User: The target is a bacterial protein related to the DNA repair protein MmcB: MTDDPSSVTNPYAAAGPAEKTRDYERARAILRGTQRLLRSLDFESVSEVSLANGRRADVLSIRRDGQIWIVEIKSSIADFRADQKWPEYRDYCDALLFAVAPDFPTEILPVDTGLILADAYAGEMVRTPPHHPLTTVRRKAVTLALARTASMRLHAELDPGFGTE

The starting design is an 88-residue minibinder: SAFEALQRKLDEAERVLREVVENLDRYTAEELEAEKDRLMHKFSQAYLKAVRKPGALTPEEIEELEKRRERLDRWAEAIIREIRRRRR

Backbone model:
């Protein structure tokens, strides 16, 4: 009659290191194909950009005319269901999209967002996003956040020892 | 069918990638990257276009194509490793 909690599988336990590694690699693949698709649509993009509301956009992109799209990458159903705050990104972009792998069950995703299917080599637009224009003030702020993040990362890539904090 | 056409594309991509991996000495790092990217991109475009069309592929067919893609990815990874080795 051994009642050792450490020997019982907990179905609610956080994902283990191998599962997190696979999720990370899957997200990296979706990112690569997503950014390729965005370039074909005249957008340039940066991953993991901090916004004024304290959130970090998975992909923040800008077109030549200043239009801003945010793409949120979901690597699994659990990833999507755990994110209850994704609607907050609407206030920081002209359009919001999800990007997922080809085997993702897309019917669970909100129909009032854009949808991209992607793997490491390509992306395909499945659903064009609704347009919700930024205010002039917020467009300036988001554009600056993108520019500063991109500039900081380029500098760190070229001079990794300087100014580390 | 779309499924059969994609399986033929996977067969061809795998055949060509295997040949490249077996003949690495004949290629520059730039040629290896370009050929790997060309073949993988071509398959991915066709595959994603098919997946987006409702009814073009069953869930079971998608699962099978994903398993086949995983094998193709291992060939592509061998090329990536060789490029990295040359650039060390």
């Amino acid at each position: 009659m051994t009642d050792d909690p450490s020997s019982v599988t907990n179905p609610y336990a956080a994902a283990g290191p191998a599962e997190k590694t696979r999720d990370y690699e899957r997200a990296r693949a979706i990112l690569r194909g997503t950014q390729r698709l965005l370039r074909s649509l005249d957008f340039e993009s940066v991953s993991e950009v901090s916004l004024a509301n304290g959130r970090r956009a998975d992909v923040l992109s800008i077109r030549r005319d200043g239009q801003i799209w945010i793409v949120e990458i979901k690597s699994s159903i659990a990833d999507f269901r755990a994110d209850q705050k994704w609607p907050e990104y609407r206030d920081y972009c002209d359009a919001l999209l999800f990007a997922v792998a080809p085997d993702f069950p897309t019917e669970i995703l909100p129909v009032d967002t854009g949808l991209i299917l992607a793997d490491a080599y390509a992306g395909e637009m499945v659903r064009t996003p609704p347009h919700h224009p930024l205010t002039t003030v917020r467009r300036k702020a988001v554009t600056l956040a993108l520019a500063r993040t991109a500039s900081m990362r380029l500098h760190a890539e070229l001079d990794p020892g300087f100014g580390t904090e | 069918s779309a499924f059969e056409a994609l399986q033929r594309k996977l067969d061809e991509a795998e055949r060509v990638l295997r040949e490249v991996v077996e003949n690495l000495d004949r290629y520059t790092a730039e040629e290896l990257e370009a050929e790997k990217d060309r073949l993988m991109h071509k398959f991915s475009q066709a595959y994603l276009k098919a997946v987006r069309k409702p009814g073009a592929l069953t869930p079971e067919e998608i699962e099978e194509l994903e398993k086949r893609r995983e094998r193709l990815d291992r060939w592509a990874e061998a090329i990536i490793r060789e490029i990295r080795r040359r650039r060390r």

Where do they meet?

Model: Nothing here is measured; every structure and every effect on binding is a model's prediction. The binder's second helix lies across target strand residues L117, D119 and A122 to M125, and loop residues P102 and Y121. One end approaches R32 and R36 on a target helix. The binder's third helix also reaches D119.

User: True or false: S44W weakens the binder.

Model: True, predicted binding is far weaker. S44, in the second helix, hydrogen-bonds to target D119 and rests against Y121. With tryptophan, the model cannot place the binder reliably, suggesting there is too little room for a large ring.

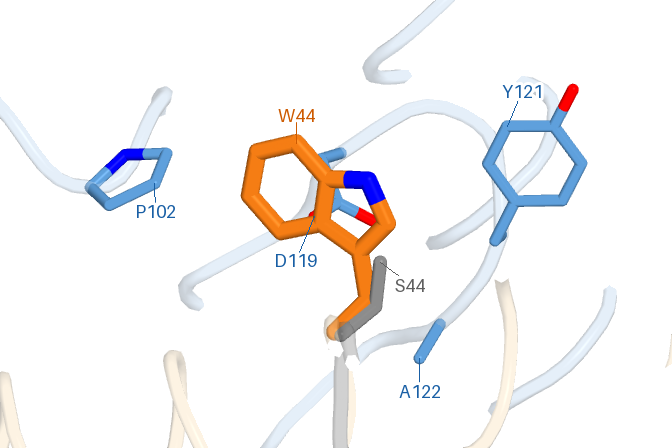
S44W laid onto the earlier pose near target D119 and Y121, with the old side chain gray, the new one orange and target residues blue. In every panel, a dashed line is a polar contact in that particular model; the description keeps to bonds found in a majority of the models.

User: Is K36E harmful or helpful?

Model: Helpful, the model suggests. K36, earlier in that helix, puts a positive charge near target R32. Glutamate removes that likely repulsion and lies against target Y121, forming a hydrogen bond. This variant becomes the running best.

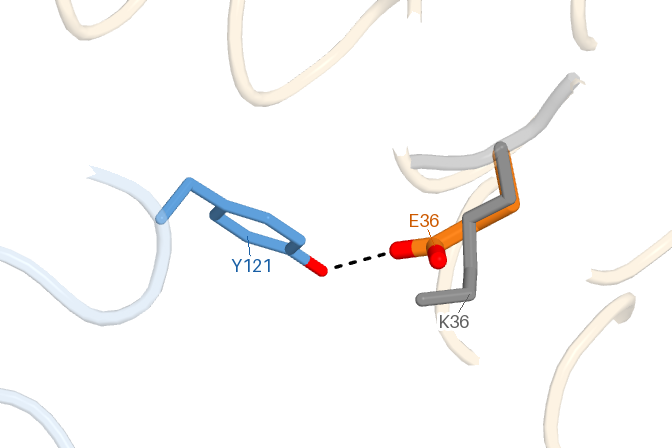
K36E beside target Y121.

User: Is binding worse or better with L48V and K49L together?

Model: Far worse, as predicted. Binder L48 nestles among target P102, L117, A118, A122 and G123, whereas the shorter valine reaches only L117. Next door, leucine touches target E124 but cannot keep K49's salt bridge. The binder shifts and loses other contacts. Either replacement could be responsible.

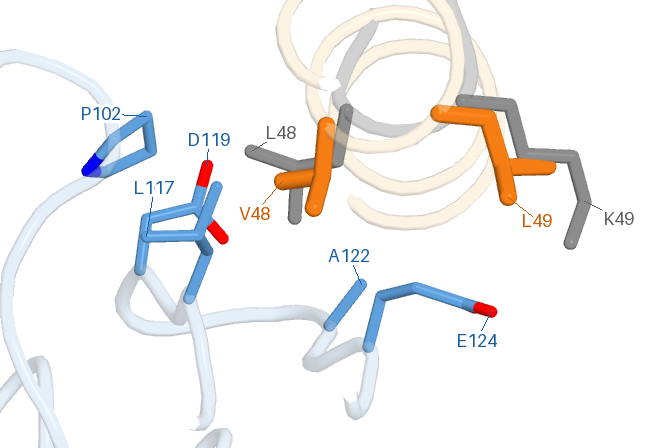
L48V and K49L near target P102, L117 and E124, with the old binder laid onto the new pose.

User: Which direction does affinity move with D37K?

Model: Computed affinity stays about level. Binder D37 forms salt bridges with target R32 and R36, while lysine finds no lasting partner. However, binder E36 leaves Y121 and takes over those arginines, which probably compensates. The running best keeps D37.

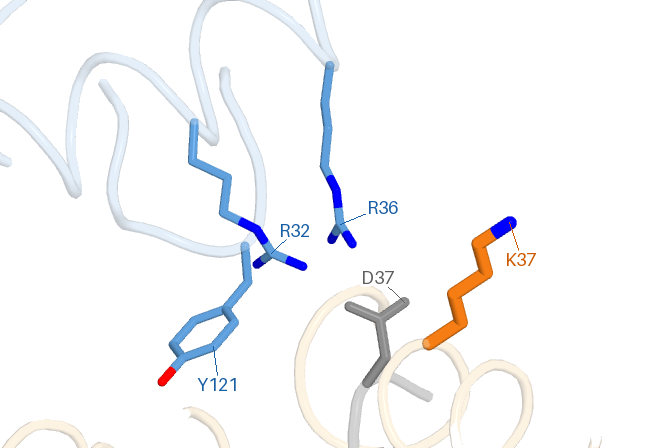
D37K with target R32, R36 and Y121.

User: L48Y: good idea or bad idea for binding?

Model: Bad idea; predicted binding drops sharply. Tyrosine gains a hydrogen bond to target D119 but loses leucine's contacts with L117 and G123, and binder V51 comes off P102 and L117. The larger ring seems to disrupt the local fit.

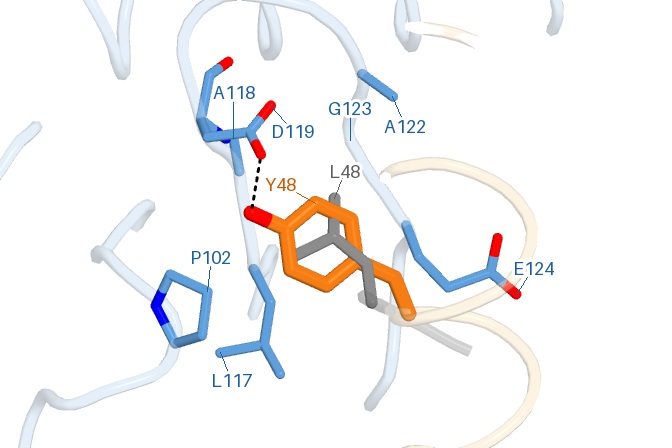
L48Y among target P102, L117, D119 and A122.

User: True or false: D37W makes a weaker binder.

Model: True, in the model. Tryptophan leans on target R36 but cannot form aspartate's salt bridges. Binder E36 now pairs with R32 alone, and binder R69 loses target D119. Less complete compensation may explain why this fares worse than lysine.

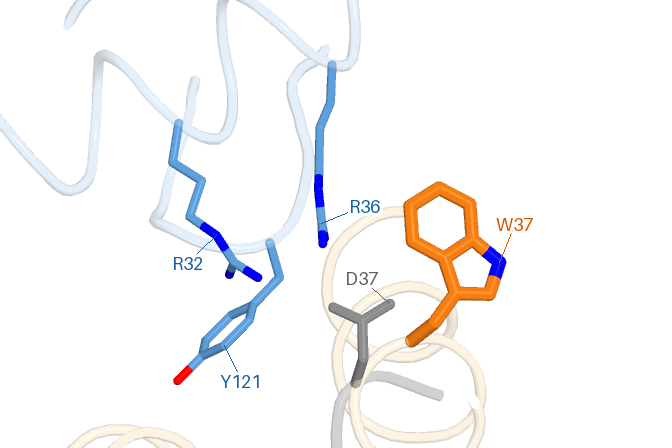
D37W with target R32, R36 and Y121.

User: Is E36V with K49H harmful or helpful?

Model: Neither, by prediction. Valine only grazes target Y121, and histidine trades K49's salt bridge with E124 for a hydrogen bond. In the binder's third helix, D73 picks up Y121 while R69 loses D119. These changes may offset one another. Neither replacement is kept.

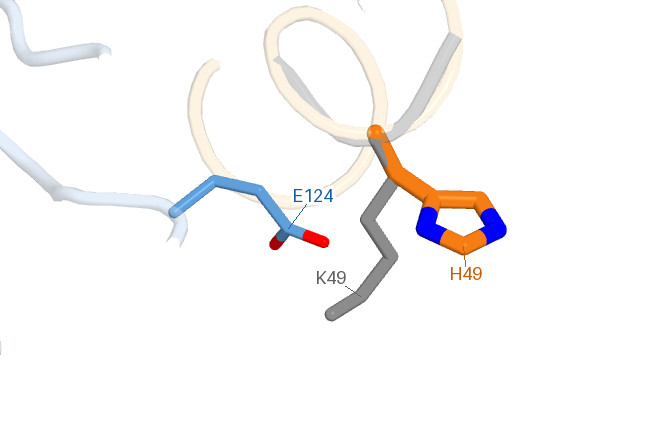
K49H beside target E124.

User: Is binding worse or better with R69N?

Model: It is predicted to be much worse. R69 reaches from the third helix to form a salt bridge with target D119. The shorter, neutral asparagine makes no lasting contact, and the binder shifts. The previous variant tolerates losing that bridge, so its loss alone may not explain the drop.

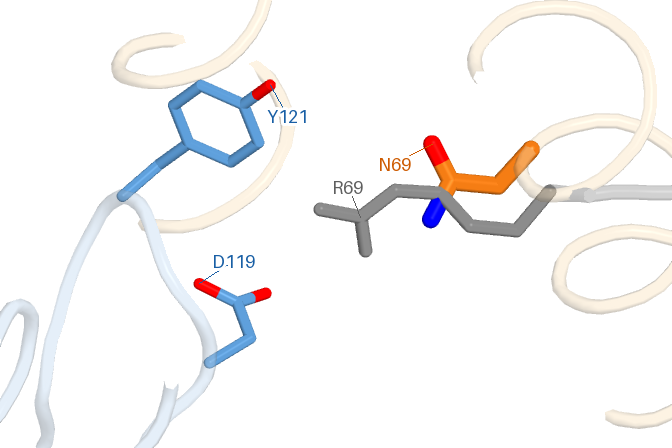
R69N near target D119 and Y121.

User: Which way does affinity move with M40L and Y47G?

Model: Downward, in the model. Both sit in the second helix. Leucine keeps methionine's contact with target Y121, but glycine loses tyrosine's contact with P102, and binder V51 leaves P102 and L117. Glycine may also loosen the helix, though the two effects cannot be separated.

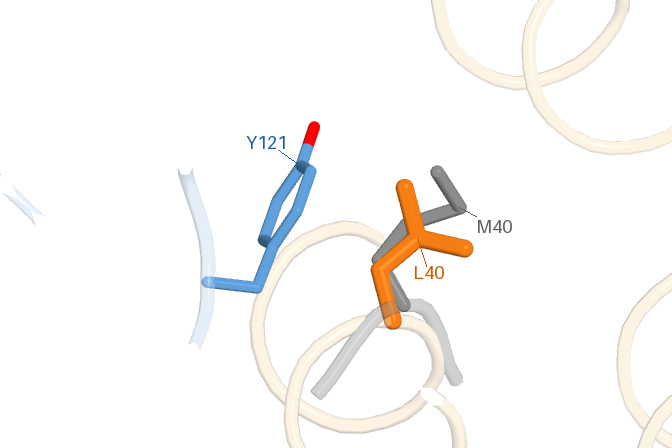
M40L beside target Y121.

User: R52V: good idea or bad idea?

Model: Good idea; expected affinity rises. R52, late in the second helix, touches target V126, forms a salt bridge with E124 and hydrogen-bonds to the M125 backbone. Valine gives up those polar bonds and settles against L117 and V126. A compact nonpolar side chain apparently suits this hydrophobic patch. The running best now carries K36E and R52V.

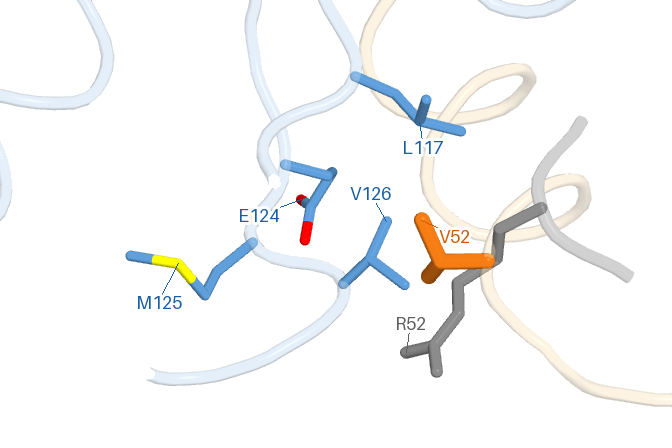
R52V with target L117, E124, M125 and V126.

User: True or false: S44G weakens binding.

Model: True, the predicted loss is large. Glycine lacks the hydroxyl that bonds to target D119 and merely brushes D119 and A122. Taken with the tryptophan result, this suggests the position needs something small that can hydrogen-bond.

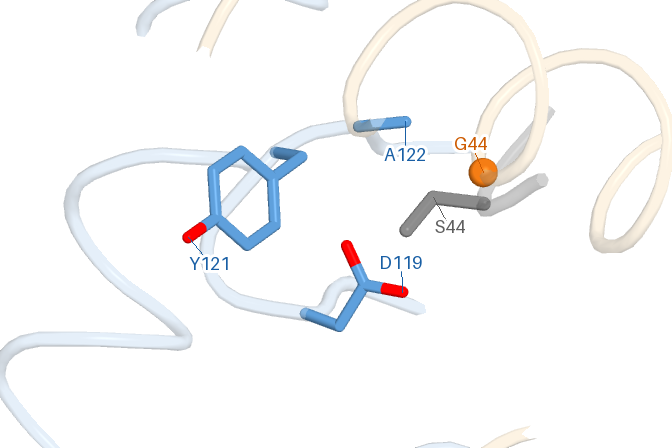
S44G near target D119, Y121 and A122.

User: Is Y47H harmful or helpful?

Model: Neither, the model suggests. Histidine loses tyrosine's contact with target P102 without finding another, so that contact looks dispensable. The running best retains Y47.

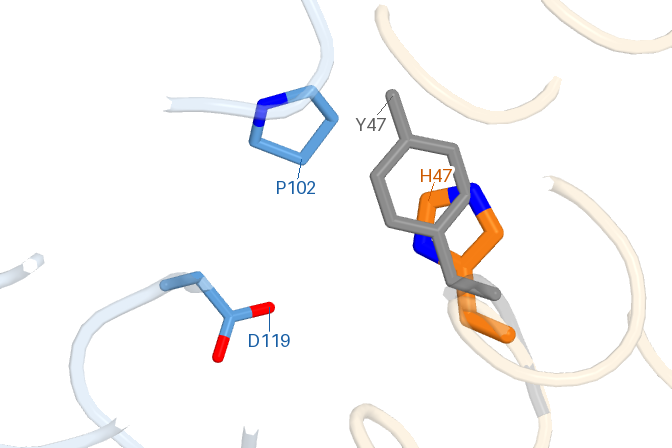
Y47H near target P102 and D119.

User: Is binding worse or better with L48K?

Model: Far worse, as computed. Lysine forms a salt bridge with target D119 but loses leucine's contacts with P102, G123 and E124. The binder shifts, and its V52 leaves L117. A charge seems poorly suited to this largely nonpolar spot, even with a partner nearby.

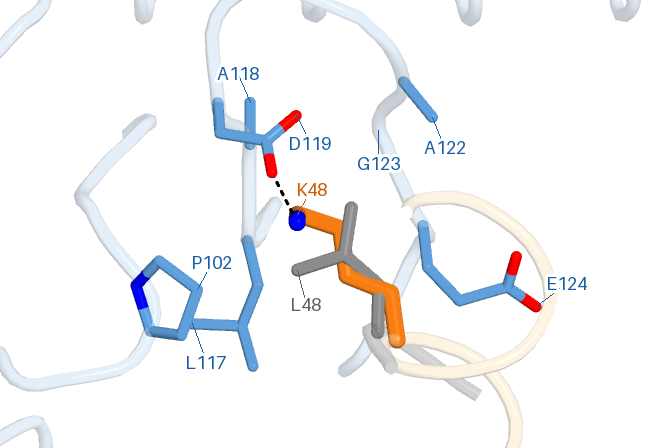
L48K among target P102, L117, D119 and A122.

User: Where does affinity go with V51L and R81H?

Model: Upward, by prediction. In the second helix, V51 only skims target L117, and leucine lightly touches both L117 and P102. Position 81, in the third helix, has no stable target contact before or after. Some neighboring contacts disappear, so the contacts do not explain the gain, and neither replacement can be credited alone. Both join the running best.

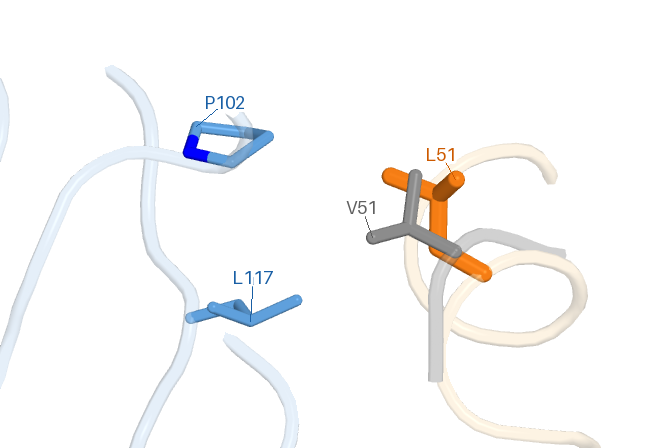
V51L near target P102 and L117.

User: L48Y on this running best: good idea or bad idea?

Model: Bad idea; modelled binding falls steeply again. Tyrosine keeps target P102 and A122, adds A118 and hydrogen-bonds to D119, but loses G123. Leucine's shape appears to matter more than the added bond.

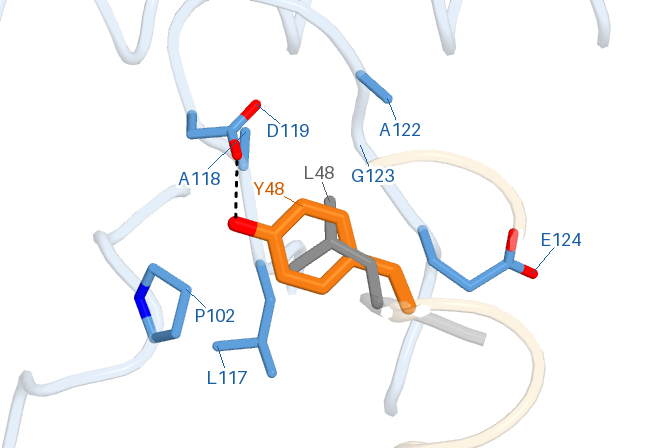
L48Y with target P102, A118, D119, A122 and G123.

User: True or false: Q45S weakens the binder.

Model: False; predicted binding barely shifts. Q45, in the second helix, only grazes target A122, and serine grazes A122 and E124. Binder H41 swaps its hydrogen bond to the Y121 backbone for a packing contact. Position 45 seems peripheral, and Q45 stays.

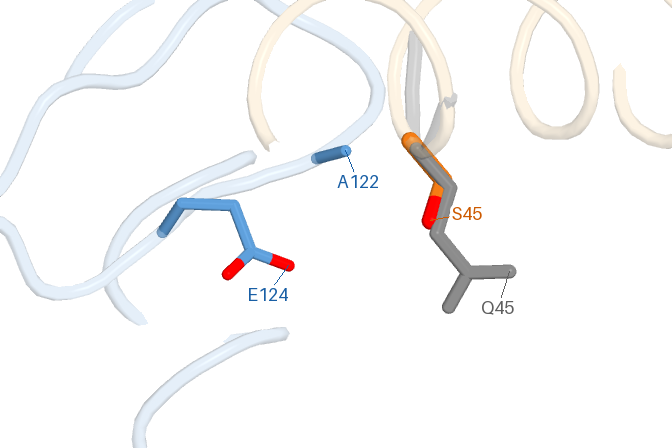
Q45S near target A122 and E124, with the old binder laid onto the new pose.

User: Which design is best overall?

Model: The one carrying K36E, V51L, R52V and R81H. It is predicted to bind far better than the start, with a confidently modelled interface.

Its sequence is: SAFEALQRKLDEAERVLREVVENLDRYTAEELEAEEDRLMHKFSQAYLKALVKPGALTPEEIEELEKRRERLDRWAEAIIHEIRRRRR

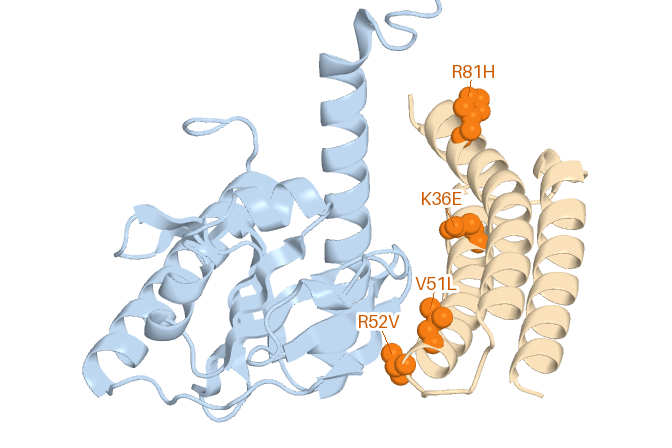
The final complex, with the target pale blue, the binder pale orange and side chains that differ from the start as orange spheres.

User: What does this target want from a binder?

Model: The predictions favor a small hydrogen-bonding serine at binder position 44 and a long, positive arginine at 69, both facing target D119. At 48 they favor leucine, against target P102, A122 and G123, and at 52 a compact hydrophobic residue near target V126. Leucine at 51 is favored only as tested, together with H81.

Around target R32, R36 and Y121, they favor the acidic pair E36 and D37, with some room for substitution. Binder M40 and H41 also contact Y121, and K49 pairs with E124, though their individual contributions are untested. Positions 45 and 47 tolerate serine and histidine, respectively.

The predictions argue against lysine at 36, tryptophan at 37, tryptophan or glycine at 44, tyrosine or lysine at 48, and asparagine at 69, as well as the pairs L48V with K49L and M40L with Y47G. At position 48 especially, they favor a good fit over an extra polar bond.